A binder for this site on phosphoribosylanthranilate isomerase has to satisfy greasy and charged groups at once. The target presents a strand (Leu79, Ile80, Asp81), a helix (Asn66, Met69, Lys70, Lys73) and loops (Pro57, Asp58, His59, Ile82, His83, Tyr143). Covering its nonpolar side chains is generally favorable, but polar groups buried along the way need partners to replace water.

Target sequence: MNSLFDEFRTICSHLNQIGITPTLMGSLGFEYRSNEEWRPSDIDIHVPGDPRGWEAPDHLRIYEWNKIMKVMKHLGYALIDIHEHEFKKDGLSVEFGSIDSLPDFAGVSESDIELVHLENITFRVPSLEQFLSIYKASSQDSYRNEHNNNKDFKKIEWLERHL

Starting design, a 63-residue minibinder with two helices: NEEMEDFILEMAIEILTAIATALSELQVENGDDPELKEIIEQLEYILINLRRERDRRRRAAQQ

Computed backbone of the complex, before any changes:
């Protein structure tokens, strides 16, 4: 089992205990859904938040932010960037985004994302078709993806072959 | 010179983001202190404007 996914399971369990159902995004979520090895290096978690997403003020973007901060501090993480809502522990990065920005960003609504019950945790993870929409939206936003465009294009290419 | 101005702007954004990050941690430790919340909001307003200026300069450099 991927040790990065085990860390997500731990974070998810604590978020569930405070009433938050996270959505697993990014390369780890894509690896989970595609059953292919993508070697994710960080964890991208989306939670209820401001529909403006990136355009929302940092202190308003993520709902229940103080509770999330307490969970992450309890787990040994330090907040390293409030603008990215990024935590770090032992070189591992965990970022939080607003799931409610996805309808405008990529045409994906939280309620349409599959809810997964795995042992004692509950989370959402996009379908392959939803990931394609998300990656295509990201690739068209050149400013947001200037550092990750090559990785996004490889995932889009894989998706277009398998869908 | 324009390269030095861009460097100073990027540094200001990084430093102020680090300060905002530290204040956000302090807010959690001290509860919802309304005076600290106001300080954080004012700092964020400054950061928004600095990031807009950075973006404006980046677009101008592409022309």
């Amino acid at each position: 089992m991927n040790s990065l996914f085990d860390e997500f399971r731990t974070i998810c369990s604590h978020l569930n205990q405070i009433g938050i159902t996270p959505t697993l995004m990014g390369s780890l979520g894509f690896e989970y859904r595609s059953n292919e090895e993508w070697r994710p290096s960080d964890i991208d978690i989306h939670v209820p938040g401001d529909p403006r997403g990136w355009e929302a003020p940092d202190h308003l973007r993520i709902y229940e932010w103080n509770k999330i901060m307490k969970v992450m501090k309890h787990l040994g993480y330090a907040l390293i960037d409030i603008h990215e809502h990024e935590f770090k522990k032992d070189g591992l990065s965990v970022e939080f985004g607003s799931i409610d920005s996805l309808p405008d960003f990529a045409g994906v609504s939280e309620s349409d994302i599959e809810l997964v019950h795995l042992e004692n945790i509950t989370f959402r993870v996009p379908s392959l078709e939803q990931f394609l929409s998300i990656y295509k939206a990201s690739s068209q936003d050149s400013y947001r993806n200037e550092h990750n465009n090559n990785k996004d294009f490889k995932k889009i290419e894989w998706l277009e072959r398998h869908l | 010179n324009e390269e030095m101005e861009d460097f100073i702007l990027e540094m200001a954004i990084e430093i102020l983001t680090a300060i905002a990050t530290a204040l956000s941690e302090l807010q959690v430790e001290n509860g919802d202190d309304p005076e600290l919340k106001e300080i954080i909001e004012q700092l964020e307003y400054i950061l928004i404007n600095l990031r807009r200026e950075r973006d404006r300069r980046r677009r101008a450099a592409q022309q």

All structures and binding effects described here are computed, not measured. Each variant is built on and compared with the reference, the best design so far. Residues belong to the binder unless identified as the target's.

## Positions 21, 25 and 55

Q: Thr21 lies against target residues Leu79 to Ile82 and hydrogen-bonds to the Ile82 backbone. Glu25 contacts target Met69 and Leu79, bonding to the latter's backbone, while Asp55 grazes target Tyr143. What do Thr21Phe, Glu25Met and Asp55Val do?

A: The modelled interface deteriorates sharply, and the binder cannot be placed with confidence. Two hydrogen-bonding side chains become nonpolar, and phenylalanine may crowd the strand.

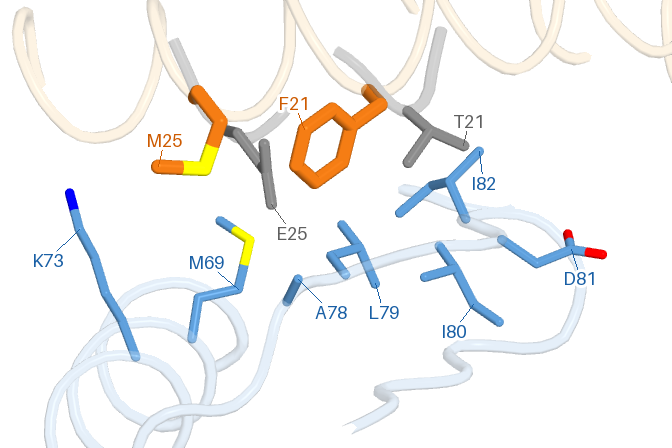
Thr21Phe and Glu25Met near target Met69 and Leu79 to Ile82, with old side chains gray, new ones orange and target residues blue. The close-ups each come from a single predicted structure, whose polar contacts are dashed; the text counts only contacts that most of the models share.

## Positions 25, 30 and 55

Q: Glu25 meets target Met69 and Leu79, Asn30 has no lasting contact, and Asp55 skims target Tyr143. How do Glu25Ile, Asn30Leu and Asp55Glu fare?

A: They bring a predicted gain, and all three enter the reference. Ile25 rests on target Leu79, and Ile40 now reaches target His59; Leu30 and Glu55 make no steady contact. A nonpolar neighbor plausibly suits that leucine, though no mutation can be credited alone.

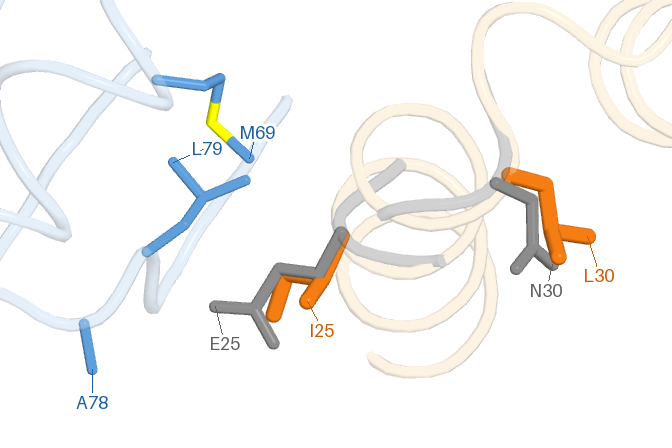
Glu25Ile and Asn30Leu with target Met69, Ala78 and Leu79.

## Positions 20, 32 and 40

Q: Ala20 brushes target Ile82, Asp32 in the binder's loop hydrogen-bonds to target Asn66, and Ile40 leans on target His59. What follows from Ala20Lys, Asp32Gln and Ile40Met?

A: The variant underperforms in silico. Lys20 contacts target Ile82 and forms a salt bridge with target Asp58, but Arg51 loses its own bridge to that aspartate, suggesting competition. Gln32 and Met40 disengage.

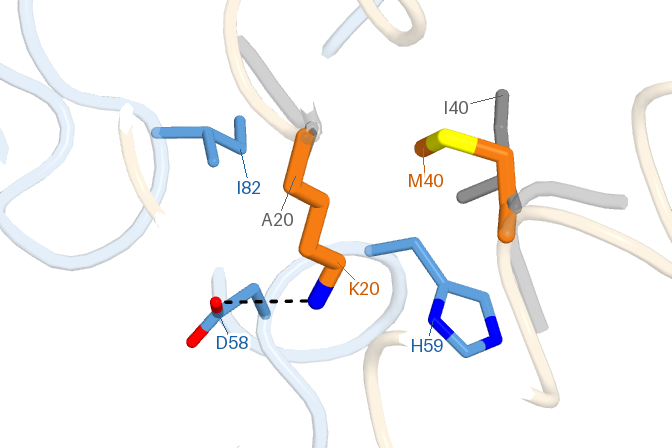
Ala20Lys and Ile40Met with target Asp58, His59 and Ile82.

## Positions 17, 25 and 32

Q: Thr17 lightly touches target Asp81, Ile82 and His83, Ile25 covers target Leu79, and Asp32 bonds to target Asn66. What about Thr17His, Ile25Leu and Asp32Glu?

A: The predicted loss is large, with no reliable placement. Two mutations are conservative, yet branching and length can matter in a close fit; the histidine ring could also be too bulky.

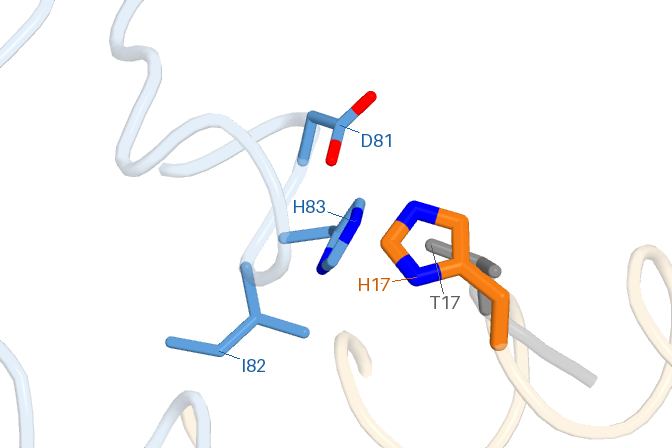
Thr17His beside target Asp81, Ile82 and His83.

## Positions 40 and 51

Q: On the second helix, Ile40 touches target His59, while Arg51 pairs with target Asp58 and lies against target His83. What do Ile40Leu and Arg51Asn change?

A: They are predicted to diminish binding greatly, leaving the complex uncertain. Short, neutral asparagine cannot replace a salt bridge, a likely part of the cost.

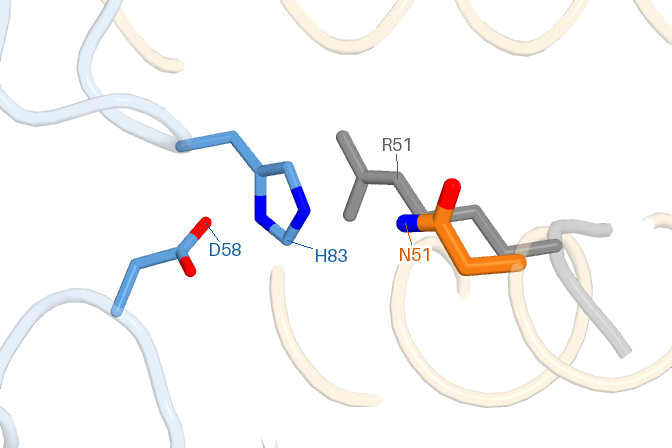
Arg51Asn with target Asp58 and His83.

## Positions 21, 24 and 32

Q: Thr21 and Ser24 both contact target Ile82, and Asp32 bonds to target Asn66. How does the design respond to Thr21His, Ser24Val and Asp32His?

A: It underperforms badly in silico and finds no dependable binding position. Enlarging both neighbors of target Ile82 may hold the helix away.

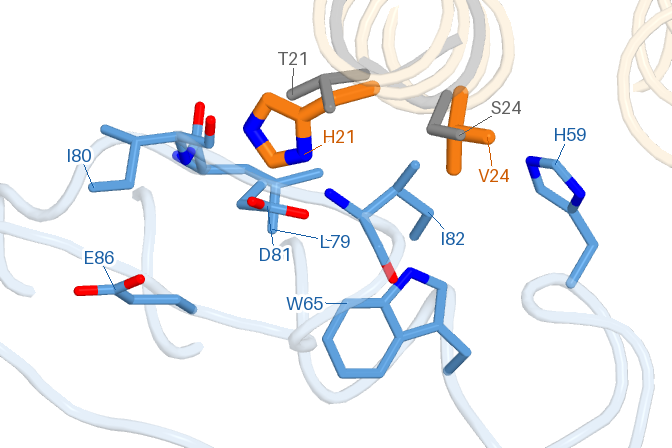
Thr21His and Ser24Val laid onto the earlier design's pose, near target Leu79 to Ile82.

## Positions 14, 44 and 49

Q: Glu44 lies against target Pro57, Asp58 and His59, hydrogen-bonding to the Asp58 backbone and to His59, but sits near the aspartate's like charge. Glu14 and Asn49 lack steady contacts. What do Glu14Lys, Glu44Gly and Asn49Lys do?

A: Predicted binding is essentially unchanged, so the reference stays. Gly44 only grazes target Pro57 and His59, and neither lysine engages. Tyr45 picks up target Pro57, while Ser24 loses target Ile82 and Val28 loses target Lys70. Relief of repulsion and the new tyrosine contact may offset the losses.

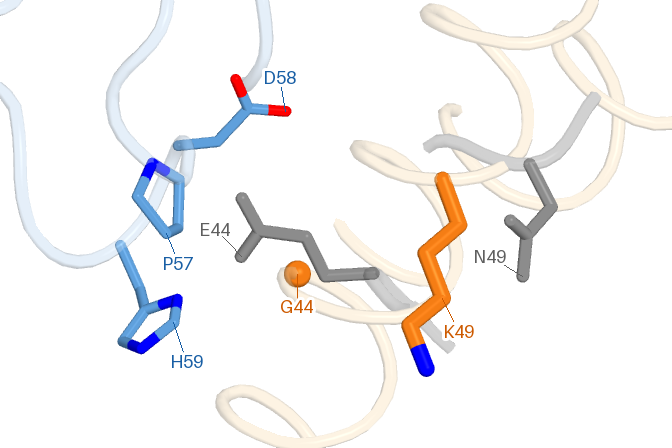
Glu44Gly and Asn49Lys with target Pro57, Asp58 and His59.

## Positions 40 and 44

Q: Ile40 and Glu44 share target His59, and Glu44 also bonds to the target Asp58 backbone. What is the effect of Ile40Lys and Glu44Asn?

A: The pair is expected to hurt. Asn44 keeps the backbone bond and contacts target Pro57 and His59, but no longer bonds to the histidine, which Lys40 scarcely reaches. Asp32 also loses its bond to target Asn66. Together these losses may outweigh the relief of repulsion.

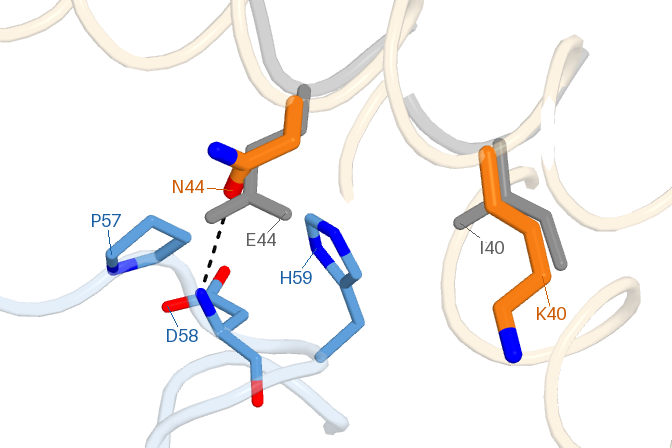
Glu44Asn and Ile40Lys with target Pro57, Asp58 and His59.

## Positions 21 and 44

Q: Thr21 bonds to the target Ile82 backbone, and Glu44 to the target's Asp58–His59 loop. What happens with Thr21Glu and Glu44Tyr?

A: A steep predicted loss follows, without a trustworthy complex. Glu21 would bring negative charge near target Asp81, and tyrosine may overfill the space by the loop.

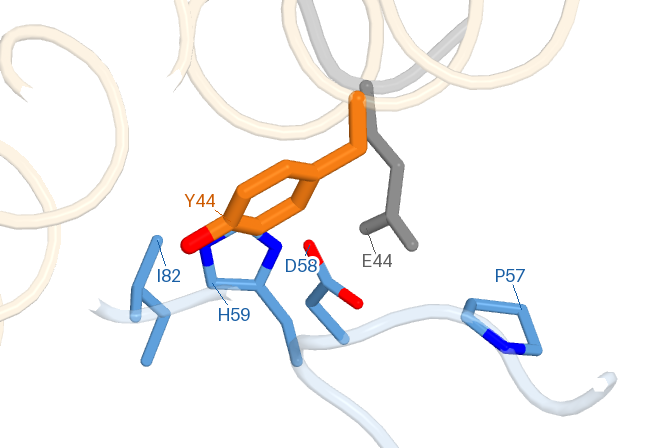
Glu44Tyr laid onto the earlier design's pose, with target Pro57, Asp58, His59 and Ile82.

## Positions 17 and 40

Q: Thr17 skims target Asp81 to His83, and Ile40 rests on target His59. How do Thr17Phe and Ile40Thr compare with the reference?

A: The modelled interface deteriorates severely, and its arrangement becomes uncertain. A light contact need not mean spare room: the ring at 17 may clash, while threonine offers less nonpolar surface at 40.

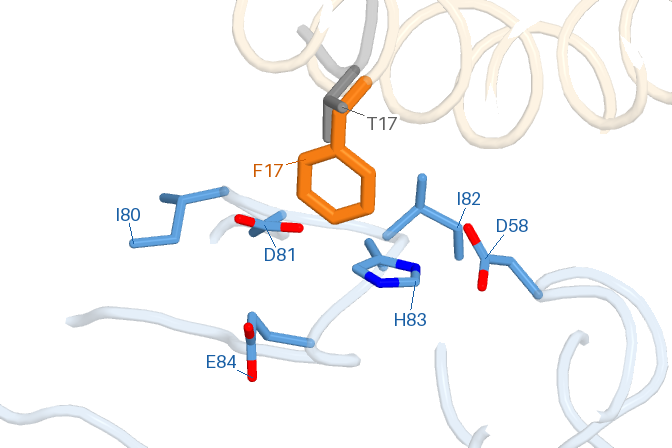
Thr17Phe laid onto the earlier design's pose, near target Asp81, Ile82 and His83.

## Positions 44 and 58

Q: Glu44 bonds to the target's Asp58–His59 loop. Binder Arg58, which initially bonded to target Tyr143, has no steady partner in the reference. What do Glu44His and Arg58His do?

A: They are predicted to diminish binding. His44 contacts target Asp58 and His59 without hydrogen bonds, and binder His58 stays unengaged. Occupying this space without pairing its polar groups may be costly.

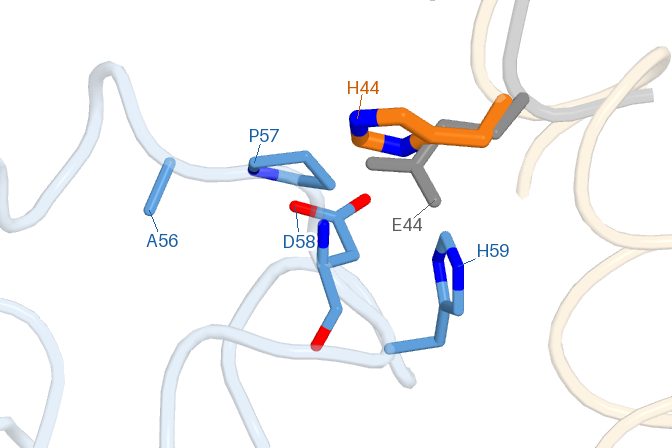
Glu44His with target Pro57, Asp58 and His59.

## Positions 25 and 44

Q: Ile25 sits on target Leu79, and Glu44 is close to the negative target Asp58. What comes of Ile25Leu and the charge reversal Glu44Lys?

A: The combination is expected to hurt considerably, and no convincing complex emerges. Lysine might attract the aspartate, but its side chain cannot accept hydrogen bonds as glutamate's does. Leu25, present in an earlier large loss, could also be responsible.

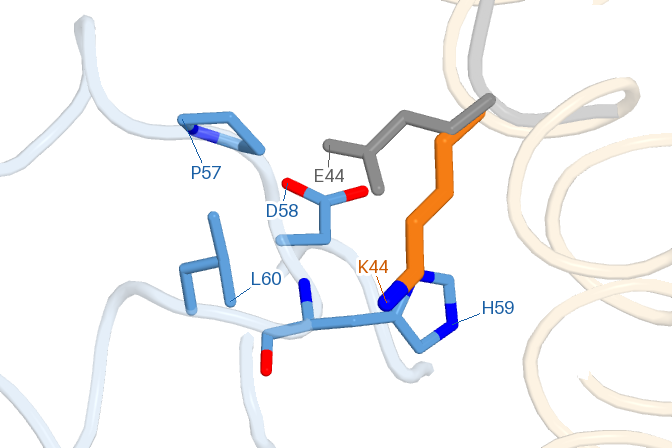
Glu44Lys laid onto the earlier design's pose, with target Pro57 to Leu60.

## Positions 20 and 44

Q: Ala20 just reaches target Ile82, and Glu44 lies along target Pro57 to His59. What about Ala20Leu and Glu44Arg?

A: This variant heavily underperforms in silico, with its position unresolved. Both side chains grow, so crowding is a plausible cause.

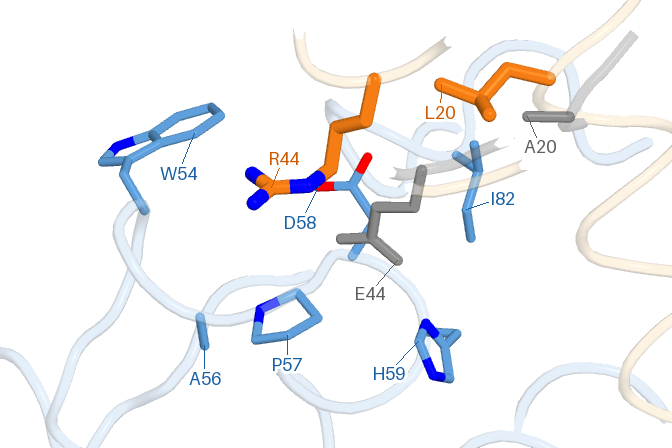
Glu44Arg and Ala20Leu with target Pro57, Asp58, His59 and Ile82.

## Positions 17 and 21

Q: Thr17 brushes target Asp81 to His83, and Thr21 fits against target Leu79 to Ile82. How do Thr17Asn and Thr21Gln fare?

A: The result is a large predicted loss. Yet Asn17 bonds to target Asp81, Gln21 bonds to the backbone of target Leu79, Asp81 and Ile82, and Ile48 gains contact with target Pro57. These contacts do not explain the outcome; extra hydrogen bonds are no guarantee.

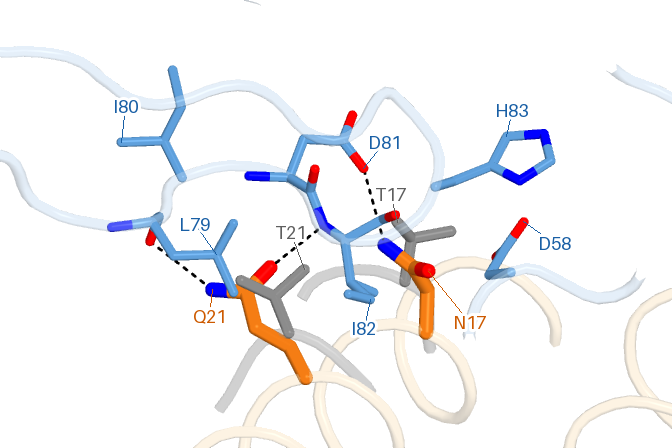
Thr21Gln and Thr17Asn with target Leu79 to His83.

## Positions 21, 40 and 51

Q: Thr21 meets the target strand, Ile40 touches target His59, and Arg51 pairs with target Asp58. What follows from Thr21Phe, Ile40Glu and Arg51Thr?

A: They are predicted to diminish binding sharply, and the binder has no well-defined placement. Removing the side chains behind a backbone hydrogen bond and a salt bridge probably weakens both helices' hold.

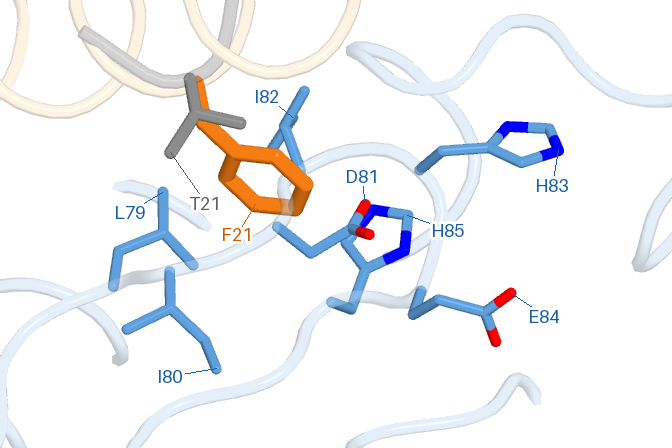
Thr21Phe laid onto the earlier design's pose, near target Leu79 to His85.

## Positions 21 and 44 again

Q: Thr21 and Glu44 bond to the backbone of target Ile82 and Asp58, respectively. What do Thr21His and Glu44Arg do together?

A: The modelled interface deteriorates drastically, giving no credible arrangement. Each mutation has appeared in another large loss, and either may be too bulky for its place.

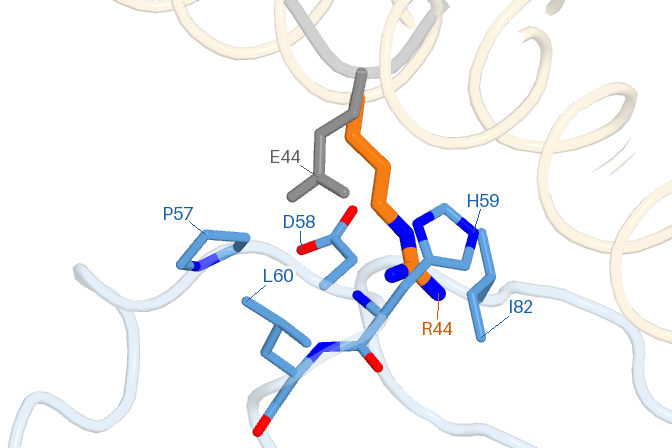
Glu44Arg laid onto the earlier design's pose, with target Pro57 to Leu60 and Ile82.

## Positions 28 and 33

Q: Val28 contacts Asn66, Met69 and Lys70 on the target helix, while Asp33 in the binder's loop has no steady partner. What is the effect of Val28Phe and Asp33His?

A: The variant outperforms the reference in silico, and both mutations are kept. Phe28 lies against target Met69, Lys70 and Lys73, His33 stays unengaged, and Ile40 leaves target His59. The ring probably suits the methionine and the lysines' nonpolar stems, although its effect is not isolated.

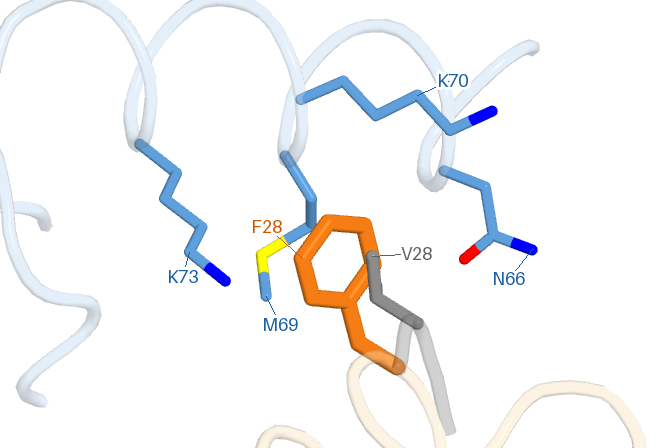
Val28Phe with target Asn66, Met69, Lys70 and Lys73.

## What this target wants

The best design carries Glu25Ile, Val28Phe, Asn30Leu, Asp33His and Asp55Glu. It far outperforms the start in silico, with a confidently modelled interface.

Final sequence: NEEMEDFILEMAIEILTAIATALSILQFELGDHPELKEIIEQLEYILINLRRERERRRRAAQQ

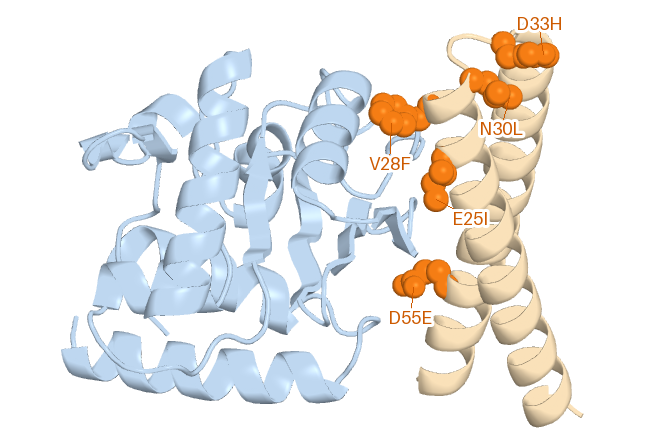
The whole final complex, with the target pale blue, the binder pale orange and side chains that differ from the start as orange spheres.

On the first helix, the predictions favor small, polar residues beside target Ile82: Thr21, with its backbone hydrogen bond, and Ser24. Further along they favor nonpolar cover, with Ile25 on target Leu79 and Phe28 across the target helix, next to Glu29's salt bridge with target Lys73.

On the second helix, they favor keeping the long, positive Arg51 for target Asp58 and His83. Glu44 hydrogen-bonds to the target's Asp58–His59 loop, though a variant with glycine there holds level. Arg59 and Gln62 rest on target Tyr143 but were never varied.

Because mutations always came in groups, the cautions are inferences. The predictions argue against larger residues at 17, 20 and 21, leucine at 25, aromatic or positive residues at 44, and short, neutral replacements for Arg51.